Target, a flavin reductase from Micromonosporaceae (the sequence may be one domain of it): MIGREERWRRHVPVRPSYRCRACGLDWPCPDGRLALLIGFRGSRVGLMVYLGSHLARALQELPEVPPTLLVGRFLHWVPRRR

Starting antibody Fv, heavy chain variable domain (HC) and light chain variable domain (LC): VH: EVQLVESGGGVVQPGGSLRLSCVASGFTVSKSWMNWVRQAPGKGLEWVAFVGIDESSKYYAESVRGRFTISRDDSKNTVFLQMDSLRPEDTAIYYCAKNDDDDDGEYDTPVFAHWGQGTLVTVSS VL: QSALTQPASVSGSPGQSITISCTGTSSDVRSLRFLSWYRQHPGEAPKAIIFDVSKRPSGISNRFSGSKFGNTASLTISGLQAEDEADYYCAARLSGSKYLFGGGTKVTVL

Residues are numbered sequentially along each chain shown, not by an antibody numbering scheme. All structures here were modelled, and every effect on binding was judged in silico from a model's view of the interface; nothing was measured.

The site on the target combined a helical stretch (R7, W8, R9), two further helical residues (D31, R73) and loops running from H11 to D26 and around L62 and E64. It was rich in arginine, with a few acidic residues and some exposed hydrophobic ones. In the starting model, HC covered most of it. CDR-H1 placed K31 against W8 and W33 among V14, R19, R21 and G24. CDR-H2 ran along A22, C23 and L25, and CDR-H3 reached R7, R15, R19 and R21. LC covered the other side, with F34 on P16, S17 and L62, and R93 between R19 and D26.

Each mutant below is compared with the parent sequence, meaning the best design up to that point.

### Trial 1: HC S57T

The HC S57T mutant was predicted to bind worse than the parent sequence, which stayed unchanged. S57 sits in CDR-H2, where its small side chain packed against target C23. The model could not settle the threonine in a steady position, so that contact was no longer dependable. Losing it is the likely reason for the drop, though this is an inference.

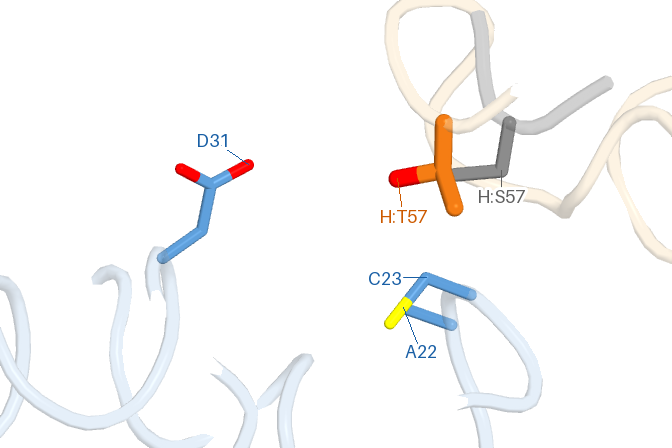
Close-up of HC S57T, with the old side chain in gray, the new one in orange and target residues A22, C23 and D31 in blue. Throughout, dashed lines are the polar contacts of just the one model drawn; the text goes by what most predictions agree on, which may be fewer bonds.

### Trial 2: LC G96M

LC G96M scored level with the parent sequence and was not carried forward. G96, in CDR-L3, had only grazed target L25. Methionine gave the loop a flexible hydrophobic side chain that did pack on L25, a sensible pairing of two nonpolar groups. The extra contact brought no predicted gain, perhaps because it lay at the margin of the interface.

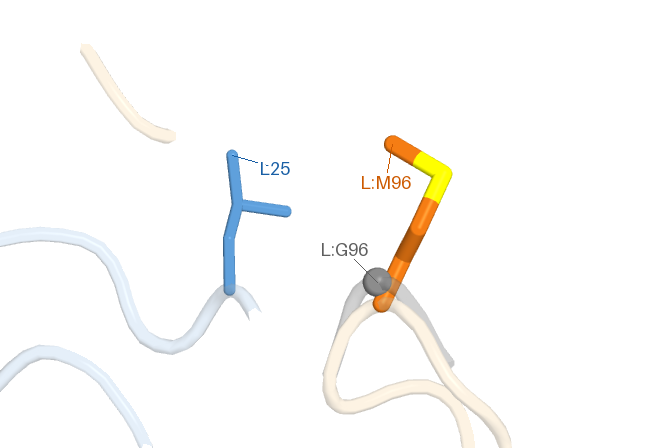
Close-up of LC G96M beside target residue L25.

### Trial 3: HC S57N/LC R33G/LC F34Y

This triple mutant was computed to be strongly unfavorable, and the parent sequence was kept. In the parent, HC S57 packed on C23. In CDR-L1, the LC R33 side chain hydrogen-bonded to the backbone of E61 and lay against E64, while LC F34 packed on P16, S17 and L62. None of the three replacements was placed with confidence. Glycine has no side chain with which to replace the arginine's contacts, which may account for part of the loss, but the three mutations cannot be separated.

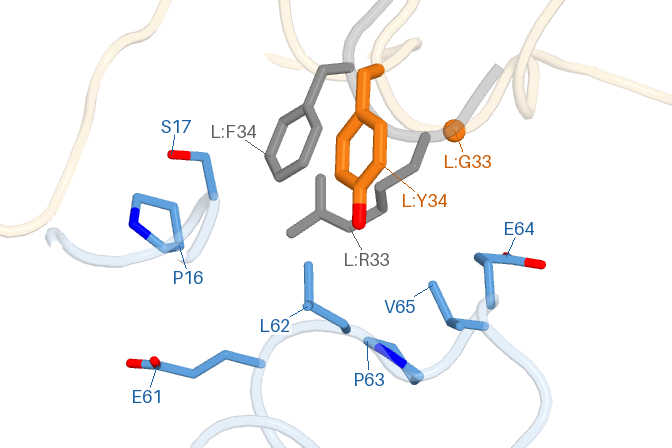
Close-up of LC R33G and F34Y, laid onto the earlier design's pose, with target residues P16, S17, E61, L62, P63, E64 and V65.

### Trial 4: HC K31Y/S57R/D104Y

Predicted affinity fell with HC K31Y/S57R/D104Y, so the parent sequence stood. K31 had packed on target W8 from CDR-H1, S57 had touched C23, and D104 in CDR-H3 had hydrogen-bonded to R7 through its own backbone rather than its side chain. All three new side chains lacked a steady modelled position. The result speaks against the combination without showing which mutation mattered most.

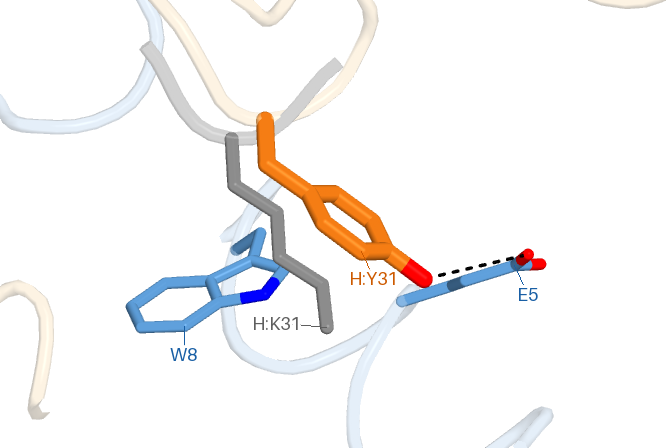
Close-up of HC K31Y near target residues E5 and W8.

### Trial 5: HC P110A

HC P110A made no clear difference to the computed score, and the parent sequence was retained. P110 lies late in CDR-H3 and only skimmed target S17 and R19. Alanine, which is smaller, kept a slight touch on R19 alone. With so little contact to begin with, there was probably little to lose.

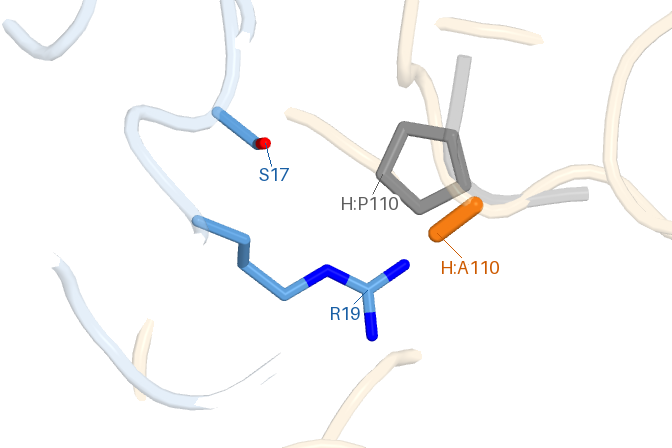
Close-up of HC P110A near target residues S17 and R19.

### Trial 6: HC K31V/S57M/E106G

The HC K31V/S57M/E106G mutant scored far below the parent sequence and was dropped. K31 had packed on W8, S57 on C23, and E106 in CDR-H3 had shared a backbone-to-backbone hydrogen bond with R15. No replacement was given a reliable position. Glycine makes a loop more flexible, so E106G may have loosened CDR-H3, but the large drop belongs to the three mutations together.

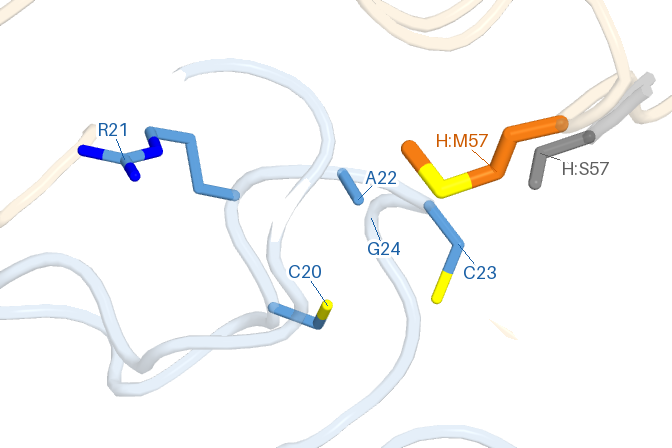
Close-up of HC S57M, laid onto the earlier design's pose, with target residues C20, R21, A22, C23 and G24.

### Trial 7: HC S57P

On its own, HC S57P was computed to be unfavorable, and the parent sequence did not change. The packing of S57 on C23 was again replaced by a side chain the model could not place firmly. Proline also restricts the backbone, which may not have suited this part of CDR-H2.

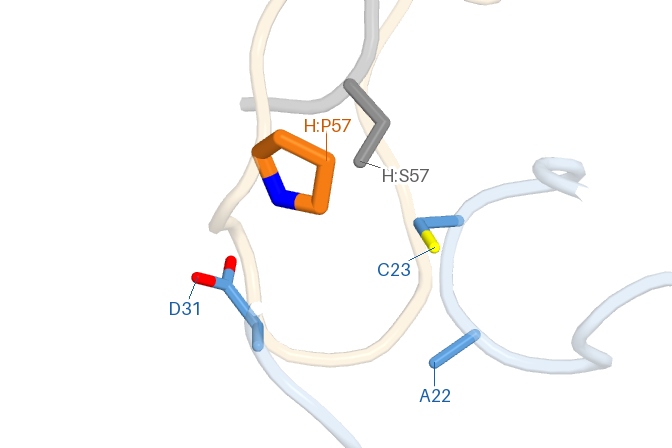
Close-up of HC S57P near target residues A22, C23 and D31.

### Trial 8: LC R93Y

LC R93Y was predicted to bind better, and it became part of the parent sequence. In CDR-L3, R93 had packed on target R19 despite their matching positive charges, while forming a salt bridge with D26. Tyrosine still packed on R19 and kept a polar link to D26 through a hydrogen bond. Nearby, LC R33 left E61 and E64 and formed its own salt bridge with D26, though this brought it close to the like-charged R73. Removing the repulsion between R93 and R19 is a plausible reason for the gain.

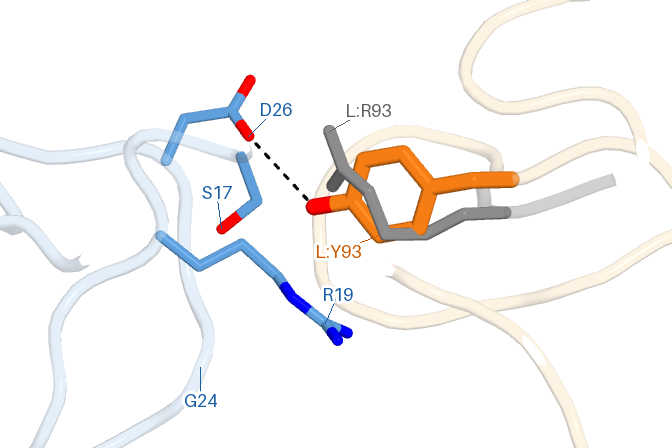
Close-up of LC R93Y near target residues S17, R19, G24 and D26.

### Trial 9: HC I53S/S57F/P110Q

HC I53S/S57F/P110Q scored below the new parent sequence and was not kept. The contact changes looked generous. S53 kept the backbone pairing with A22, touched W8 and hydrogen-bonded to R21; F57 reached H11, C23 and D31; and Q110 added hydrogen bonds to S17 and R19. Elsewhere, HC N99 lost its hydrogen bond to R19, and D108 no longer packed on V14. The contacts do not clearly explain the result, and no single mutation can be blamed.

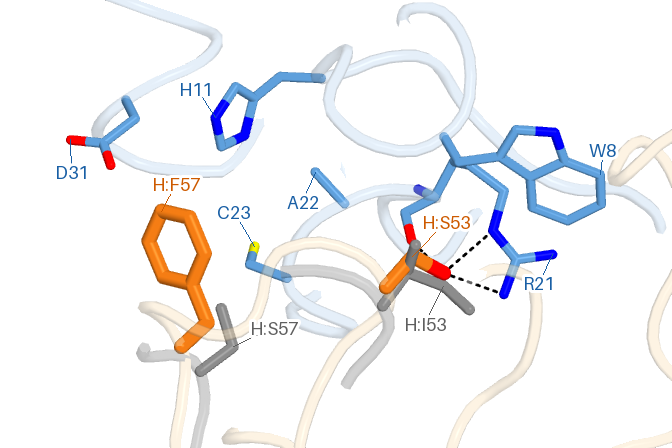
Close-up of HC I53S and S57F near target residues W8, H11, R21, A22, C23 and D31.

### Trial 10: LC Y99W

The LC Y99W mutant was computed to be unfavorable, leaving the parent sequence as it was. Y99, in CDR-L3, had hydrogen-bonded to target R19. Tryptophan made no steady contact with the target, and HC W33 lost its packing on C20. The larger, rigid side chain may simply have been hard to accommodate here.

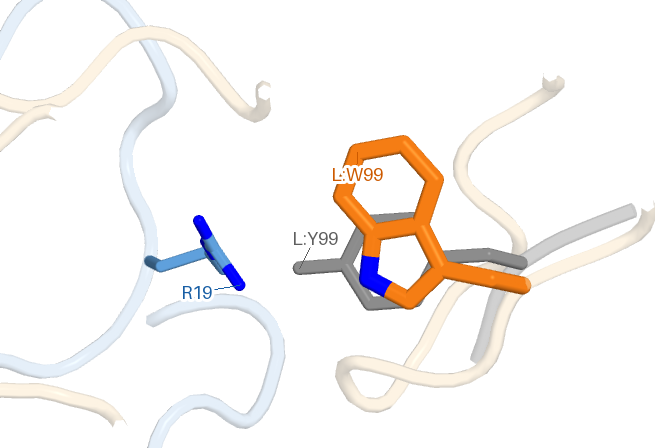
Close-up of LC Y99W near target residue R19.

### Trial 11: HC W33F

Predicted affinity rose with HC W33F, and the mutation joined LC R93Y in the parent sequence. In CDR-H1, W33 had packed on target R19, C20, R21 and G24. Phenylalanine kept all of these except C20. LC R33 also moved back from D26 and R73 to the backbone of E61. One inference is that a smaller aromatic ring fitted this crowded spot more easily while still covering the arginines.

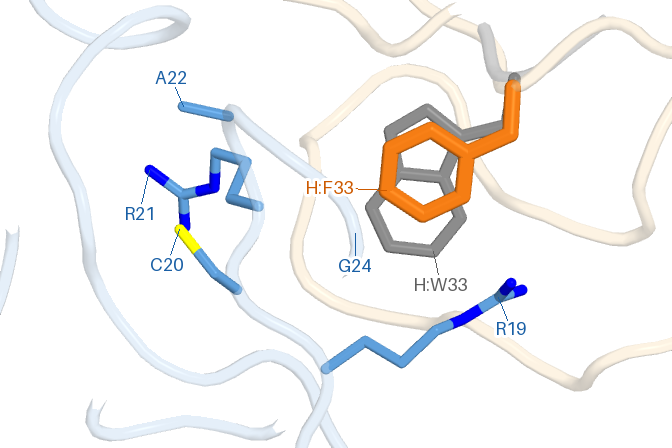
Close-up of HC W33F near target residues R19, C20, R21, A22 and G24.

### Trial 12: LC Y99R

LC Y99R scored about the same as the parent sequence, and the parent kept its tyrosine. The hydrogen bond from Y99 to target R19 was replaced by an arginine close to that like-charged residue. LC Y93 also lost its hydrogen bond to D26, whereas HC F33 and F50 gained packing on C23. These gains and losses may have roughly cancelled.

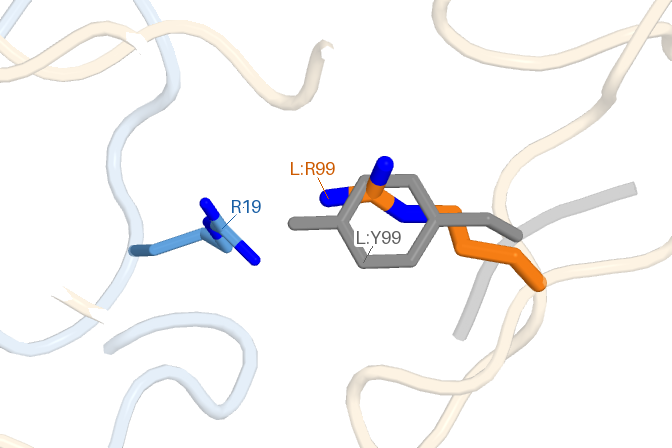
Close-up of LC Y99R near target residue R19.

### Trial 13: LC R30G

LC R30G was predicted to be neutral, and the parent sequence was unchanged. R30, in CDR-L1, had only brushed target L69, and glycine made no steady contact. An arginine that contributes so little contact can probably be lost at little cost.

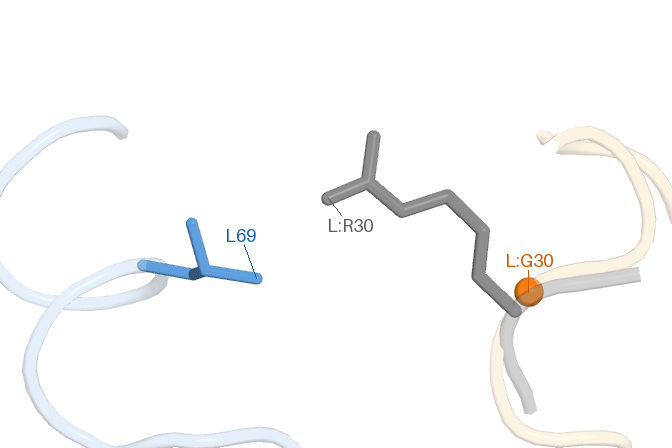
Close-up of LC R30G near target residue L69.

### Trial 14: HC G52A/S57F/LC Y99R

The HC G52A/S57F/LC Y99R mutant scored above the parent sequence, and all three mutations were carried forward. In CDR-H2, A52 now packed on target C23, where G52 had only grazed A22, and F57 covered both H11 and C23. HC E106 gained a salt bridge with R7, and LC R33 one with D26. LC Y99R had been neutral alone on this same parent, so the gain more likely came from the fuller hydrophobic surface of CDR-H2. G52A and S57F were not tested apart.

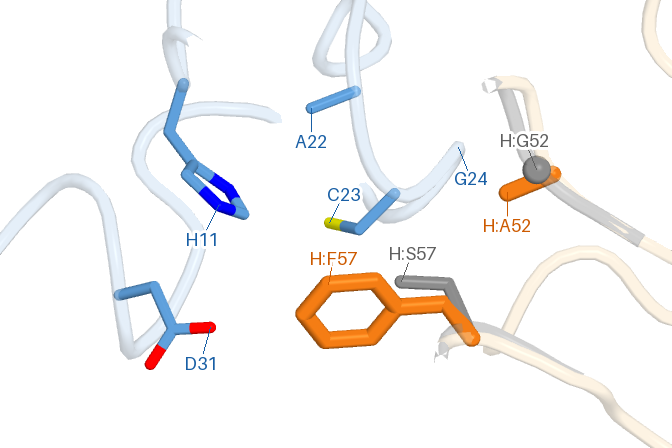
Close-up of HC G52A and S57F near target residues H11, A22, C23, G24 and D31.

### Trial 15: HC F50N/Y59W/Y107V

HC F50N/Y59W/Y107V was predicted to bind worse than the parent sequence, which was retained. F50 had lightly touched R19, C23 and G24, and N50 held no steady contact. W59 still packed on L25 but lost the side-chain hydrogen bond that Y59 made to the backbone of C23. V107 gave up the packing of Y107 on P16. Less aromatic and polar contact could explain the drop, but the shares of the three mutations remain unknown.

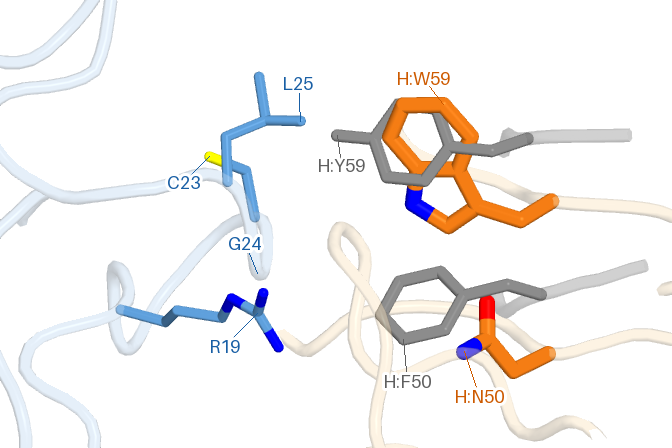
Close-up of HC F50N and Y59W near target residues R19, C23, G24 and L25.

### Final design

The best design carried HC W33F/G52A/S57F and LC R93Y/Y99R, and it scored far above the starting antibody.

Final design: VH: EVQLVESGGGVVQPGGSLRLSCVASGFTVSKSFMNWVRQAPGKGLEWVAFVAIDESFKYYAESVRGRFTISRDDSKNTVFLQMDSLRPEDTAIYYCAKNDDDDDGEYDTPVFAHWGQGTLVTVSS VL: QSALTQPASVSGSPGQSITISCTGTSSDVRSLRFLSWYRQHPGEAPKAIIFDVSKRPSGISNRFSGSKFGNTASLTISGLQAEDEADYYCAAYLSGSKRLFGGGTKVTVL

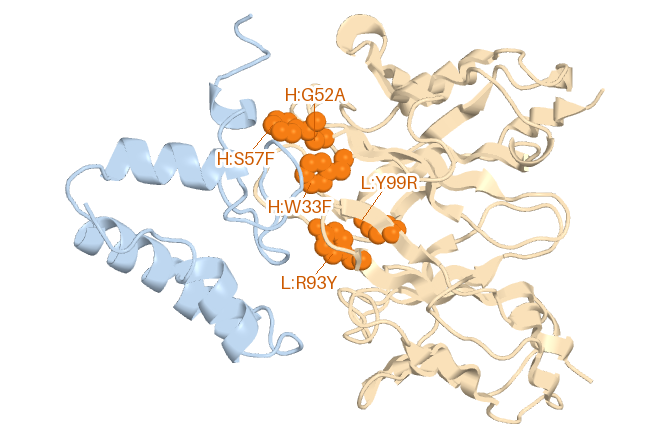
The whole final complex, with the target in pale blue, the binder in pale orange and the side chains that differ from the start as orange spheres.

### What this target wants from a binder

The predictions favored a CDR-H2 that lay closely over A22, C23 and L25. At HC 57, threonine and proline each lowered the score alone, and asparagine, arginine and methionine appeared only in losing combinations. Phenylalanine appeared in one losing and one winning combination, the latter alongside G52A, so the pair is better supported than F57 alone. Y59 is worth keeping for its contacts with C23 and L25, although its replacement was tested only in a group.

At HC 33, a medium-sized aromatic was favored over tryptophan. On LC, tyrosine at 93 was favored over arginine beside target R19. A positive charge near R19 was not always costly, however: at LC 99, arginine matched tyrosine, while tryptophan did worse.

The arginine-rich surface also offered partners for acidic side chains. In the final model, HC D54, E106 and D108 formed salt bridges with R9, R7 and R19, while LC R33 and K68 paired with the acidic D26 and E64. These pairings look worth preserving, but most were never tested in isolation.

HC P110A, LC R30G and LC G96M changed little, so those marginal positions seem to offer little leverage. The predictions advise most caution over changing several contact residues at once, especially in groups that include HC K31, HC E106, LC R33 or LC F34.